# Substitutions in a minibinder against a Bacillaceae LysM domain-containing protein

Target, a LysM domain-containing protein from Bacillaceae: MKKLSLLILISLLSFIGIQPNHTSAETKEDTQIYTVKEKDNPLKIAMQFAVSENELKKINKNRLEPGERIIIPETISNKELDLLARLVHAESNGEPFEGKVAVASVVLNRVDHHQFPNSIEKVIKEDGQFQPVDNGAIKEPAEKIDKKAVKTALALEDQGDGSLFFYNPEIAENHWQKTQTVTKKIGNHHFSK

Starting minibinder: MKTEKELSKLSRKELIKYLKDMAEENVGSKKAEKVVKDVEDLLDEYPSLPAKIAYKFLKKFHK

The predicted pose of the binder on its target:
Amino acid sequence: MKKLSLLILISLLSFIGIQPNHTSAETKEDTQIYTVKEKDNPLKIAMQFAVSENELKKINKNRLEPGERIIIPETISNKELDLLARLVHAESNGEPFEGKVAVASVVLNRVDHHQFPNSIEKVIKEDGQFQPVDNGAIKEPAEKIDKKAVKTALALEDQGDGSLFFYNPEIAENHWQKTQTVTKKIGNHHFSK
Amino acid sequence: MKTEKELSKLSRKELIKYLKDMAEENVGSKKAEKVVKDVEDLLDEYPSLPAKIAYKFLKKFHK
Repeated sequence: MKKLSLLILISLLSFIGIQPNHTSAETKEDTQIYTVKEKDNPLKIAMQFAVSENELKKINKNRLEPGERIIIPETISNKELDLLARLVHAESNGEPFEGKVAVASVVLNRVDHHQFPNSIEKVIKEDGQFQPVDNGAIKEPAEKIDKKAVKTALALEDQGDGSLFFYNPEIAENHWQKTQTVTKKIGNHHFSK
Repeated sequence: MKTEKELSKLSRKELIKYLKDMAEENVGSKKAEKVVKDVEDLLDEYPSLPAKIAYKFLKKFHK
């Protein structure tokens, strides 16, 4: 008796192409490097690059001494920065700089909040949320001060109160907003959670 | 430690004194001088945010 010497074992493995759904799949190194200057500090660098101070420290393992080459973490795109700065311009014309920062921070707080869309564009363009989107004022270019306010809000990351709403009580049409507990008042705006 | 809201009620002079005292207690006089200088340099560029800036530095002492 002679045995057959060949068994064909065909193992069909289902290939589930899980594509990386993140930017690392592009394989492009988009790392930004900065050499720390003598008069720098972590918050100053974070404001300069429009990045979270906490993320800046984390990615560099708190090594931010003068002369060190540090990694600048990813931040919002130039398109997102421009869109948010245009909203700040339209919503806070004539408001103090702190008020512009606070308006930018409301949008950023919403992006991180489960009750709101999870991107700057979706938060800003959500139906009925921002009058400048509906009336076209969002098309007006932002000023340098509005972009500075957005960058400041990103660097501070935490506004301390987590405000999700703002309104001008002298022109607000919504009685609900006037009954909310105000977390802070800056210029003509009341802010609330 | 004072909250950001409590810090916002201080004059700039009072805020810097509070910051200096807190920094000296936590990191010693030499490093406290740098903390104060760093905050003052930022306040020159961001004069309308004294409490927010100071609070970011103060939080580092109470992790």

All structures and binding effects described here were predicted by computation, not measured in a laboratory.

## Trial 1: K37→E and K56→Q

In the starting design, the first baseline, binder K37 (helix 3) had no steady target contact. K56 (helix 4) lay against target L43, E53 and L156, forming a salt bridge with E53. In the variant, predicted recognition of the target improved, and both substitutions were kept.

Q56 gave up the salt bridge but stayed against L43 and L156, while E37 remained off the interface. Elsewhere, binder D41 paired with target K44, and binder E45 settled against target K148. These gains may have outweighed the loss, though neither substitution could be credited alone.

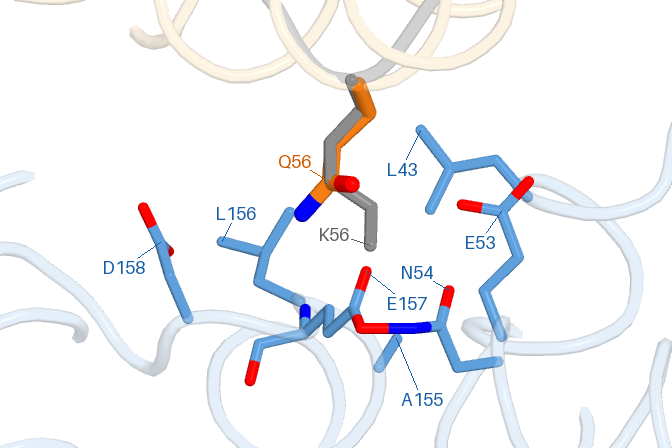
K56→Q, with the old side chain gray, the new one orange and target residues, including L43, E53 and L156, blue. The close-ups each come from a single predicted structure, whose polar contacts are dashed; the text follows the consensus of the predictions, so the two can differ.

## Trial 2: E4→N and Y46→L

Binder E4 (helix 1) had no stable contact, whereas Y46, in the loop between helices 3 and 4, rested on target M47, F97 and K148. The pair likely disfavored complex formation strongly and was dropped.

No reliable pose emerged. Leucine may have been too small to replace an aromatic ring spanning that largely nonpolar patch.

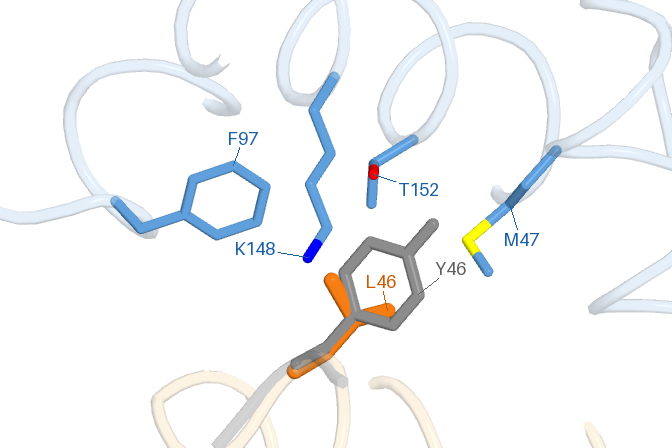
Y46→L beside target M47, F97, K148 and T152.

## Trial 3: Y46→D and L49→Y

Both substitutions fell in the binder's loop, where Y46 met target M47, F97 and K148, and L49 met F97 and E98. Had they been adopted, the target would have been held far more weakly, according to the prediction.

The variant could not be placed with confidence. Aspartate probably suited the nonpolar patch poorly, and tyrosine may have crowded F97.

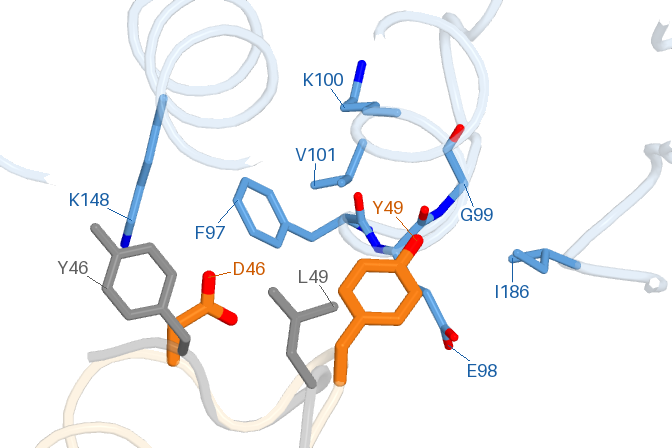
Y46→D and L49→Y overlaid on the baseline pose, near target F97, E98 and K148.

## Trial 4: Y46→D and K59→N

Binder Y46 covered target M47, F97 and K148, while K59 (helix 4) only grazed target D158. The substitutions rendered the binder much less potent in the model and were discarded.

The pose was again uncertain. Since every replacement of Y46 had fared badly with a different companion, loss of the ring was the likeliest common cause.

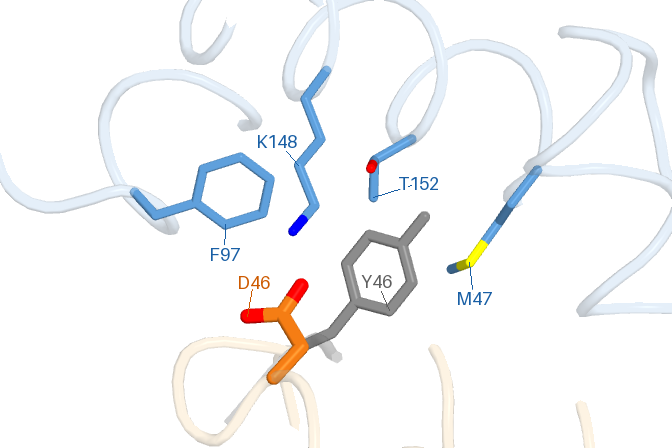
Y46→D overlaid on the baseline pose, near target M47, F97 and K148.

## Trial 5: D41→E and Q56→L

Binder D41 (helix 3) formed a salt bridge with target K44, and binder Q56 touched target L43 and L156. Against the baseline, the variant's predicted binding was judged far worse, and it was set aside.

E41 kept the salt bridge, and L56 touched L43 and Q159 but no longer L156. Binder K52 moved against L156, while binder E45 slipped off target K148. Leucine cannot hydrogen-bond to the polar groups nearby, but the contacts did not explain so large a loss.

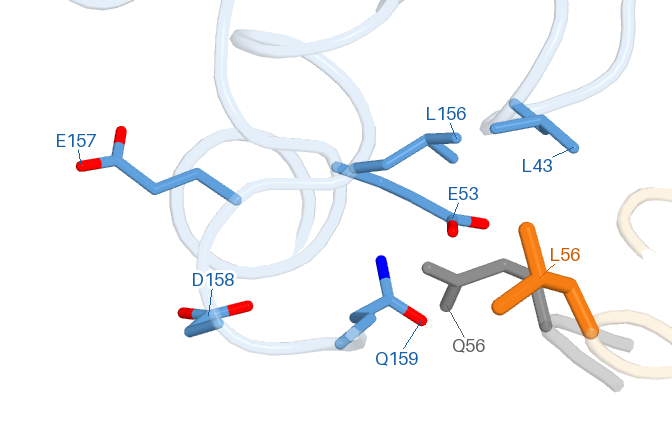
Q56→L among target L43, E53, L156 and Q159.

## Trial 6: S48→P and L49→K

In the binder's loop, S48 brushed target F97 and E98, and L49 sat firmly against both. Versus the baseline, the variant was probably much the weaker binder and was not retained.

No dependable complex was predicted. Lysine might have paired with E98, but it offered F97 a poorer nonpolar surface, and proline may have distorted the loop.

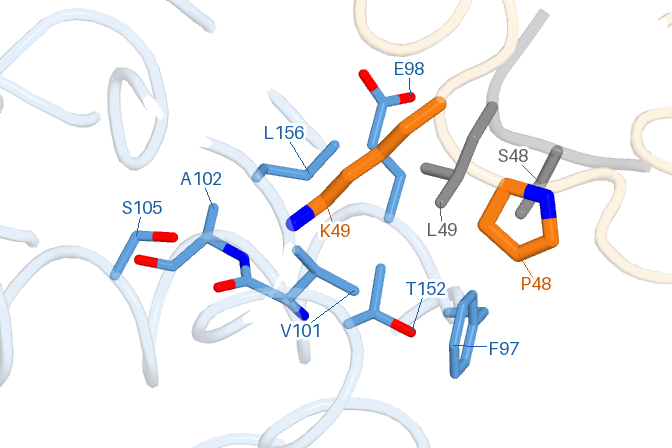
L49→K and S48→P overlaid on the baseline pose, near target F97, E98 and V101.

## Trial 7: S29→E and Y55→L

Neither binder S29 (helix 3) nor Y55 (helix 4) had a lasting target contact. Modelled recognition of the target was better in this variant, which became the baseline.

L55 lay against target Q159, which also gained a backbone hydrogen bond with binder K52 and a hydrogen bond with binder Q56. E29 made no steady contact. The smaller leucine plausibly let helix 4 settle against Q159.

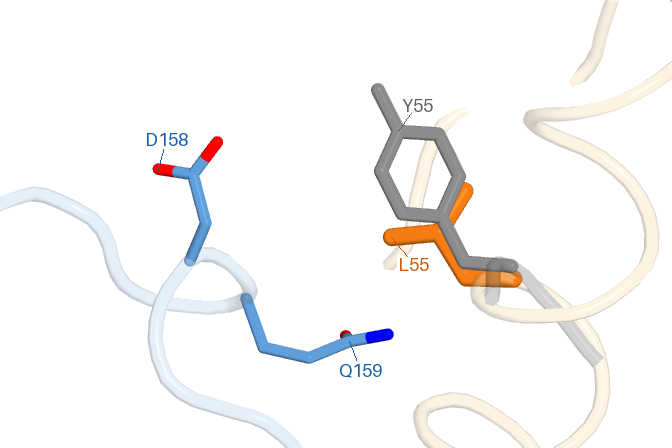
Y55→L beside target D158 and Q159.

## Trial 8: D41→K and L55→Y

Binder D41 paired with target K44, and binder L55 leaned on target Q159. Together the substitutions were predicted to disfavor complex formation heavily, so the baseline stood.

K41 lost the salt bridge and brought its positive charge near target K39, probably causing repulsion. The restored Y55 only skimmed target D158, and the bonds from binder K52 and Q56 to Q159 vanished, supporting the idea that leucine had enabled them.

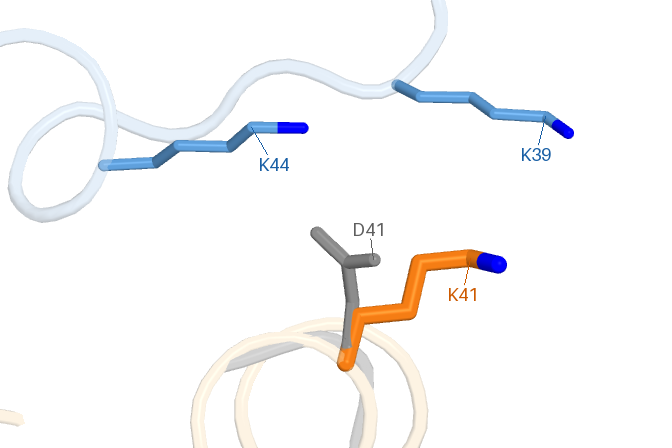
D41→K near target K39 and K44.

## Trial 9: I53→S and L55→R

On binder helix 4, I53 lightly touched target L43, and L55 met target Q159. Adopting the pair would have left the target far more weakly held in the model, and it was rejected.

The binding geometry was unresolved. Serine may have removed nonpolar support beneath the helix, and arginine may have been too long to sit against Q159.

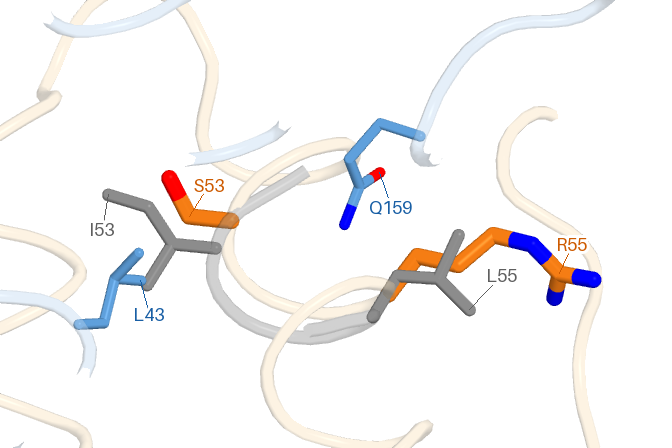
L55→R and I53→S overlaid on the baseline pose, near target L43 and Q159.

## Trial 10: K52→M and K60→P

Binder K52 (helix 4) touched target E98 and L156, shared a backbone hydrogen bond with Q159 and lay near the like-charged K184. Binder K60 lay near target K57. The substitutions made the binder less potent, as computed, and were not kept.

M52 preserved the packing and backbone bond and added target V101, while P60 had no steady contact. Both like-charge pairings disappeared, so the contacts did not account for the decline. Proline may have destabilized the end of helix 4.

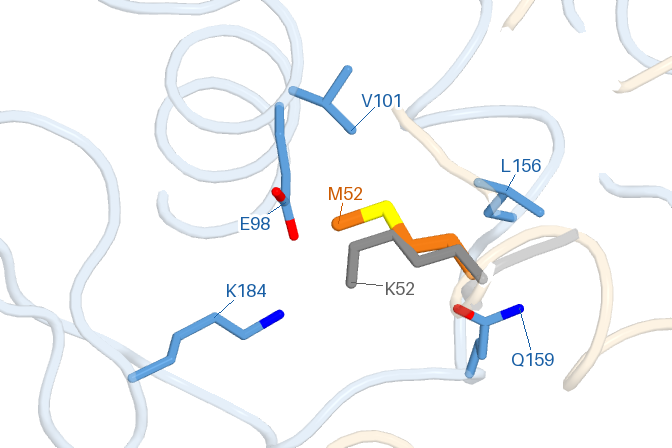
K52→M among target E98, V101, L156, Q159 and K184.

## Trial 11: E4→K and D38→N

Binder E4 now lay near the like-charged target E98, and binder D38 (helix 3) rested against target N41. Compared with the baseline, computed binding was judged far worse, and the pair was dropped.

No trustworthy pose was found. The earlier contacts offered little explanation, since reversing the charge near E98 looked helpful and asparagine resembles aspartate in shape.

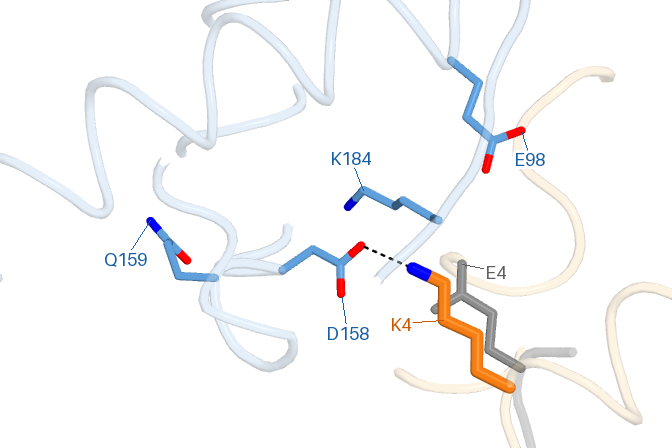
E4→K with target E98, D158, Q159 and K184.

## Trial 12: L19→V and A51→G

Binder L19 (helix 2) and A51 (helix 4) both lacked steady target contacts. Versus the baseline, the variant was predicted to be the stronger binder, and both substitutions were carried forward.

Neither new residue engaged the target, and binder K52 lost its packing against target E98. The contacts left the gain unexplained, though smaller side chains may have adjusted how the binder's helices fitted together.

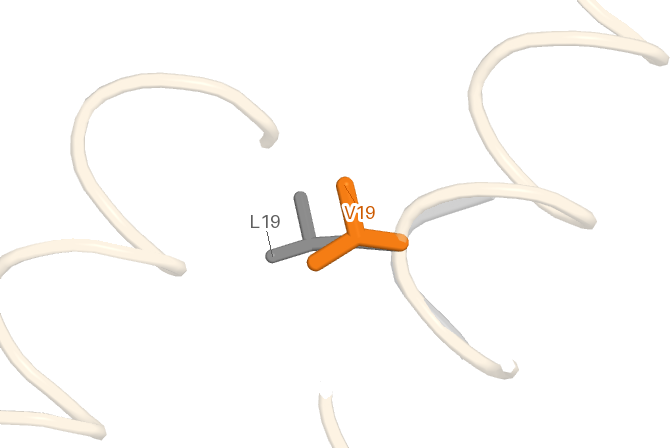
L19→V, with no target residue close enough to be drawn.

## Trial 13: L49→F and I53→V

Binder L49 nestled against target F97 and E98, and binder I53 grazed target L43 and M47. Predicted recognition was far poorer in the variant, leaving the baseline unchanged.

The complex had no well-defined arrangement. Both positions stayed nonpolar, suggesting that shape mattered as well as hydrophobicity.

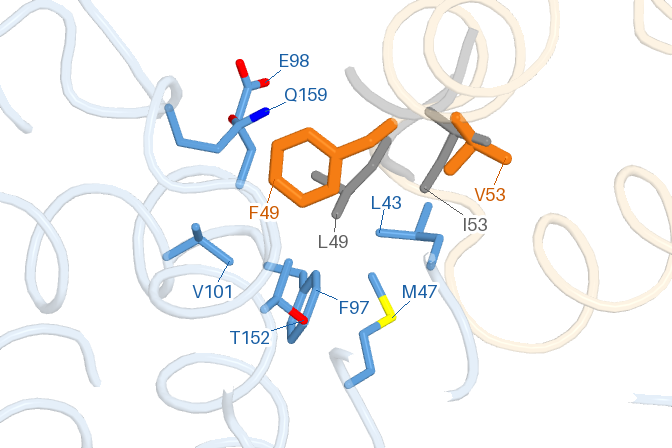
L49→F and I53→V near target L43, M47, F97 and E98.

## Trial 14: L55→H and Q56→S

Binder L55 touched target Q159. Binder Q56 by now lay against target L43, E53 and L156 and hydrogen-bonded to E53, D158 and Q159. The pair likely disfavored complex formation and was not adopted.

H55 stayed against Q159 and added a hydrogen bond, but S56 kept only the bond to E53. The salt bridges from binder D41 to target K44 and from binder K59 to target D158 were lost, with K59 bonding to target N54 instead. Serine was probably too short to replace glutamine.

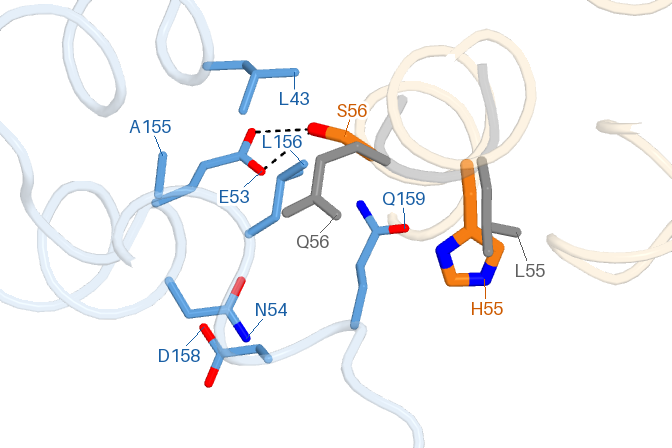
Q56→S and L55→H near target L43, E53, L156, D158 and Q159.

## Trial 15: L49→F and F57→I

Binder L49 contacted target F97 and E98, and binder F57 (helix 4) contacted target N41 and L43. With these substitutions the target was expected to be held much more weakly, so they were discarded.

The variant found no convincing pose. Phenylalanine may again have fitted poorly at position 49, and isoleucine may have covered L43 less well than the ring.

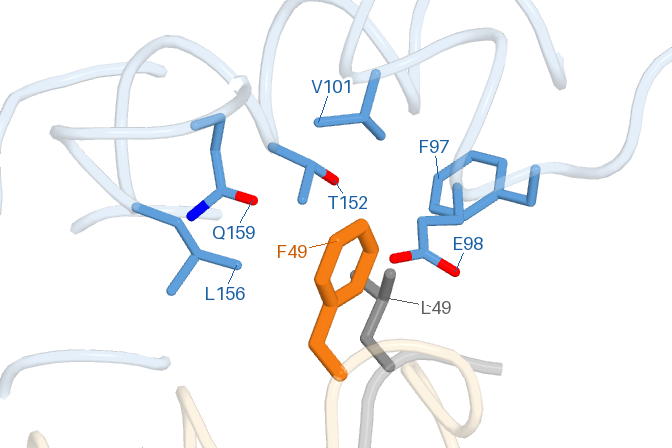
L49→F near target F97, E98 and V101.

## Trial 16: L49→M and K59→L

Binder L49 adjoined target F97 and E98, and binder K59 formed a salt bridge with target D158. The pair rendered the binder far less potent in the prediction and was rejected.

Its placement was unreliable. Leucine at position 59 could not form the salt bridge, and flexible methionine may not have reproduced the branched shape of L49.

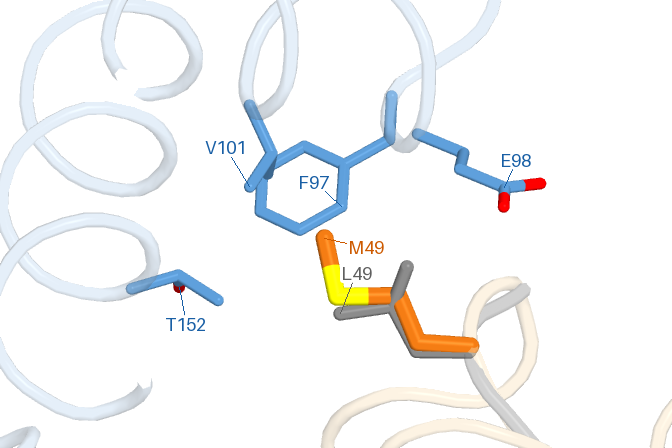
L49→M overlaid on the baseline pose, near target F97, E98 and V101.

## The best design and what the target wants

The best design, from trial 12, carried L19→V, S29→E, K37→E, A51→G, Y55→L and K56→Q. It was predicted to bind far better than the start, with a confidently modelled interface.

Final sequence: MKTEKELSKLSRKELIKYVKDMAEENVGEKKAEKVVEDVEDLLDEYPSLPGKIALQFLKKFHK

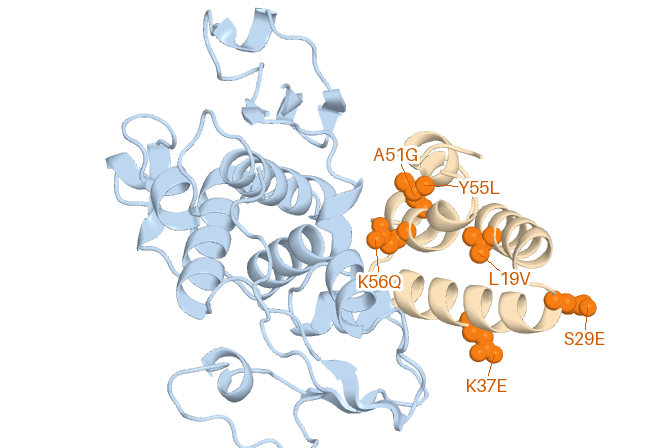
The final complex, with the target pale blue, the binder pale orange and side chains that differ from the start as orange spheres.

The predictions favored a nonpolar center, with binder Y46 over target M47, F97 and K148, and binder L49 against target F97 and E98. Every variant altering either fared far worse, although each carried another substitution. Binder L42 and F57 covered target L43.

On helix 4, they favored a compact leucine at position 55 against target Q159, and glutamine at 56, long enough to reach target L43 and L156 while hydrogen-bonding to E53, D158 and Q159. At the rim, they favored complementary charges, with binder D41 and E45 facing target K44 and K148, and binder K59 facing target D158.

The predictions argued against losing the ring at binder position 46, reshaping L49, placing a positive charge at 41 or a bulky residue at 55, and using a short or purely nonpolar side chain at 56. Because all substitutions came in pairs, these preferences remained inferences.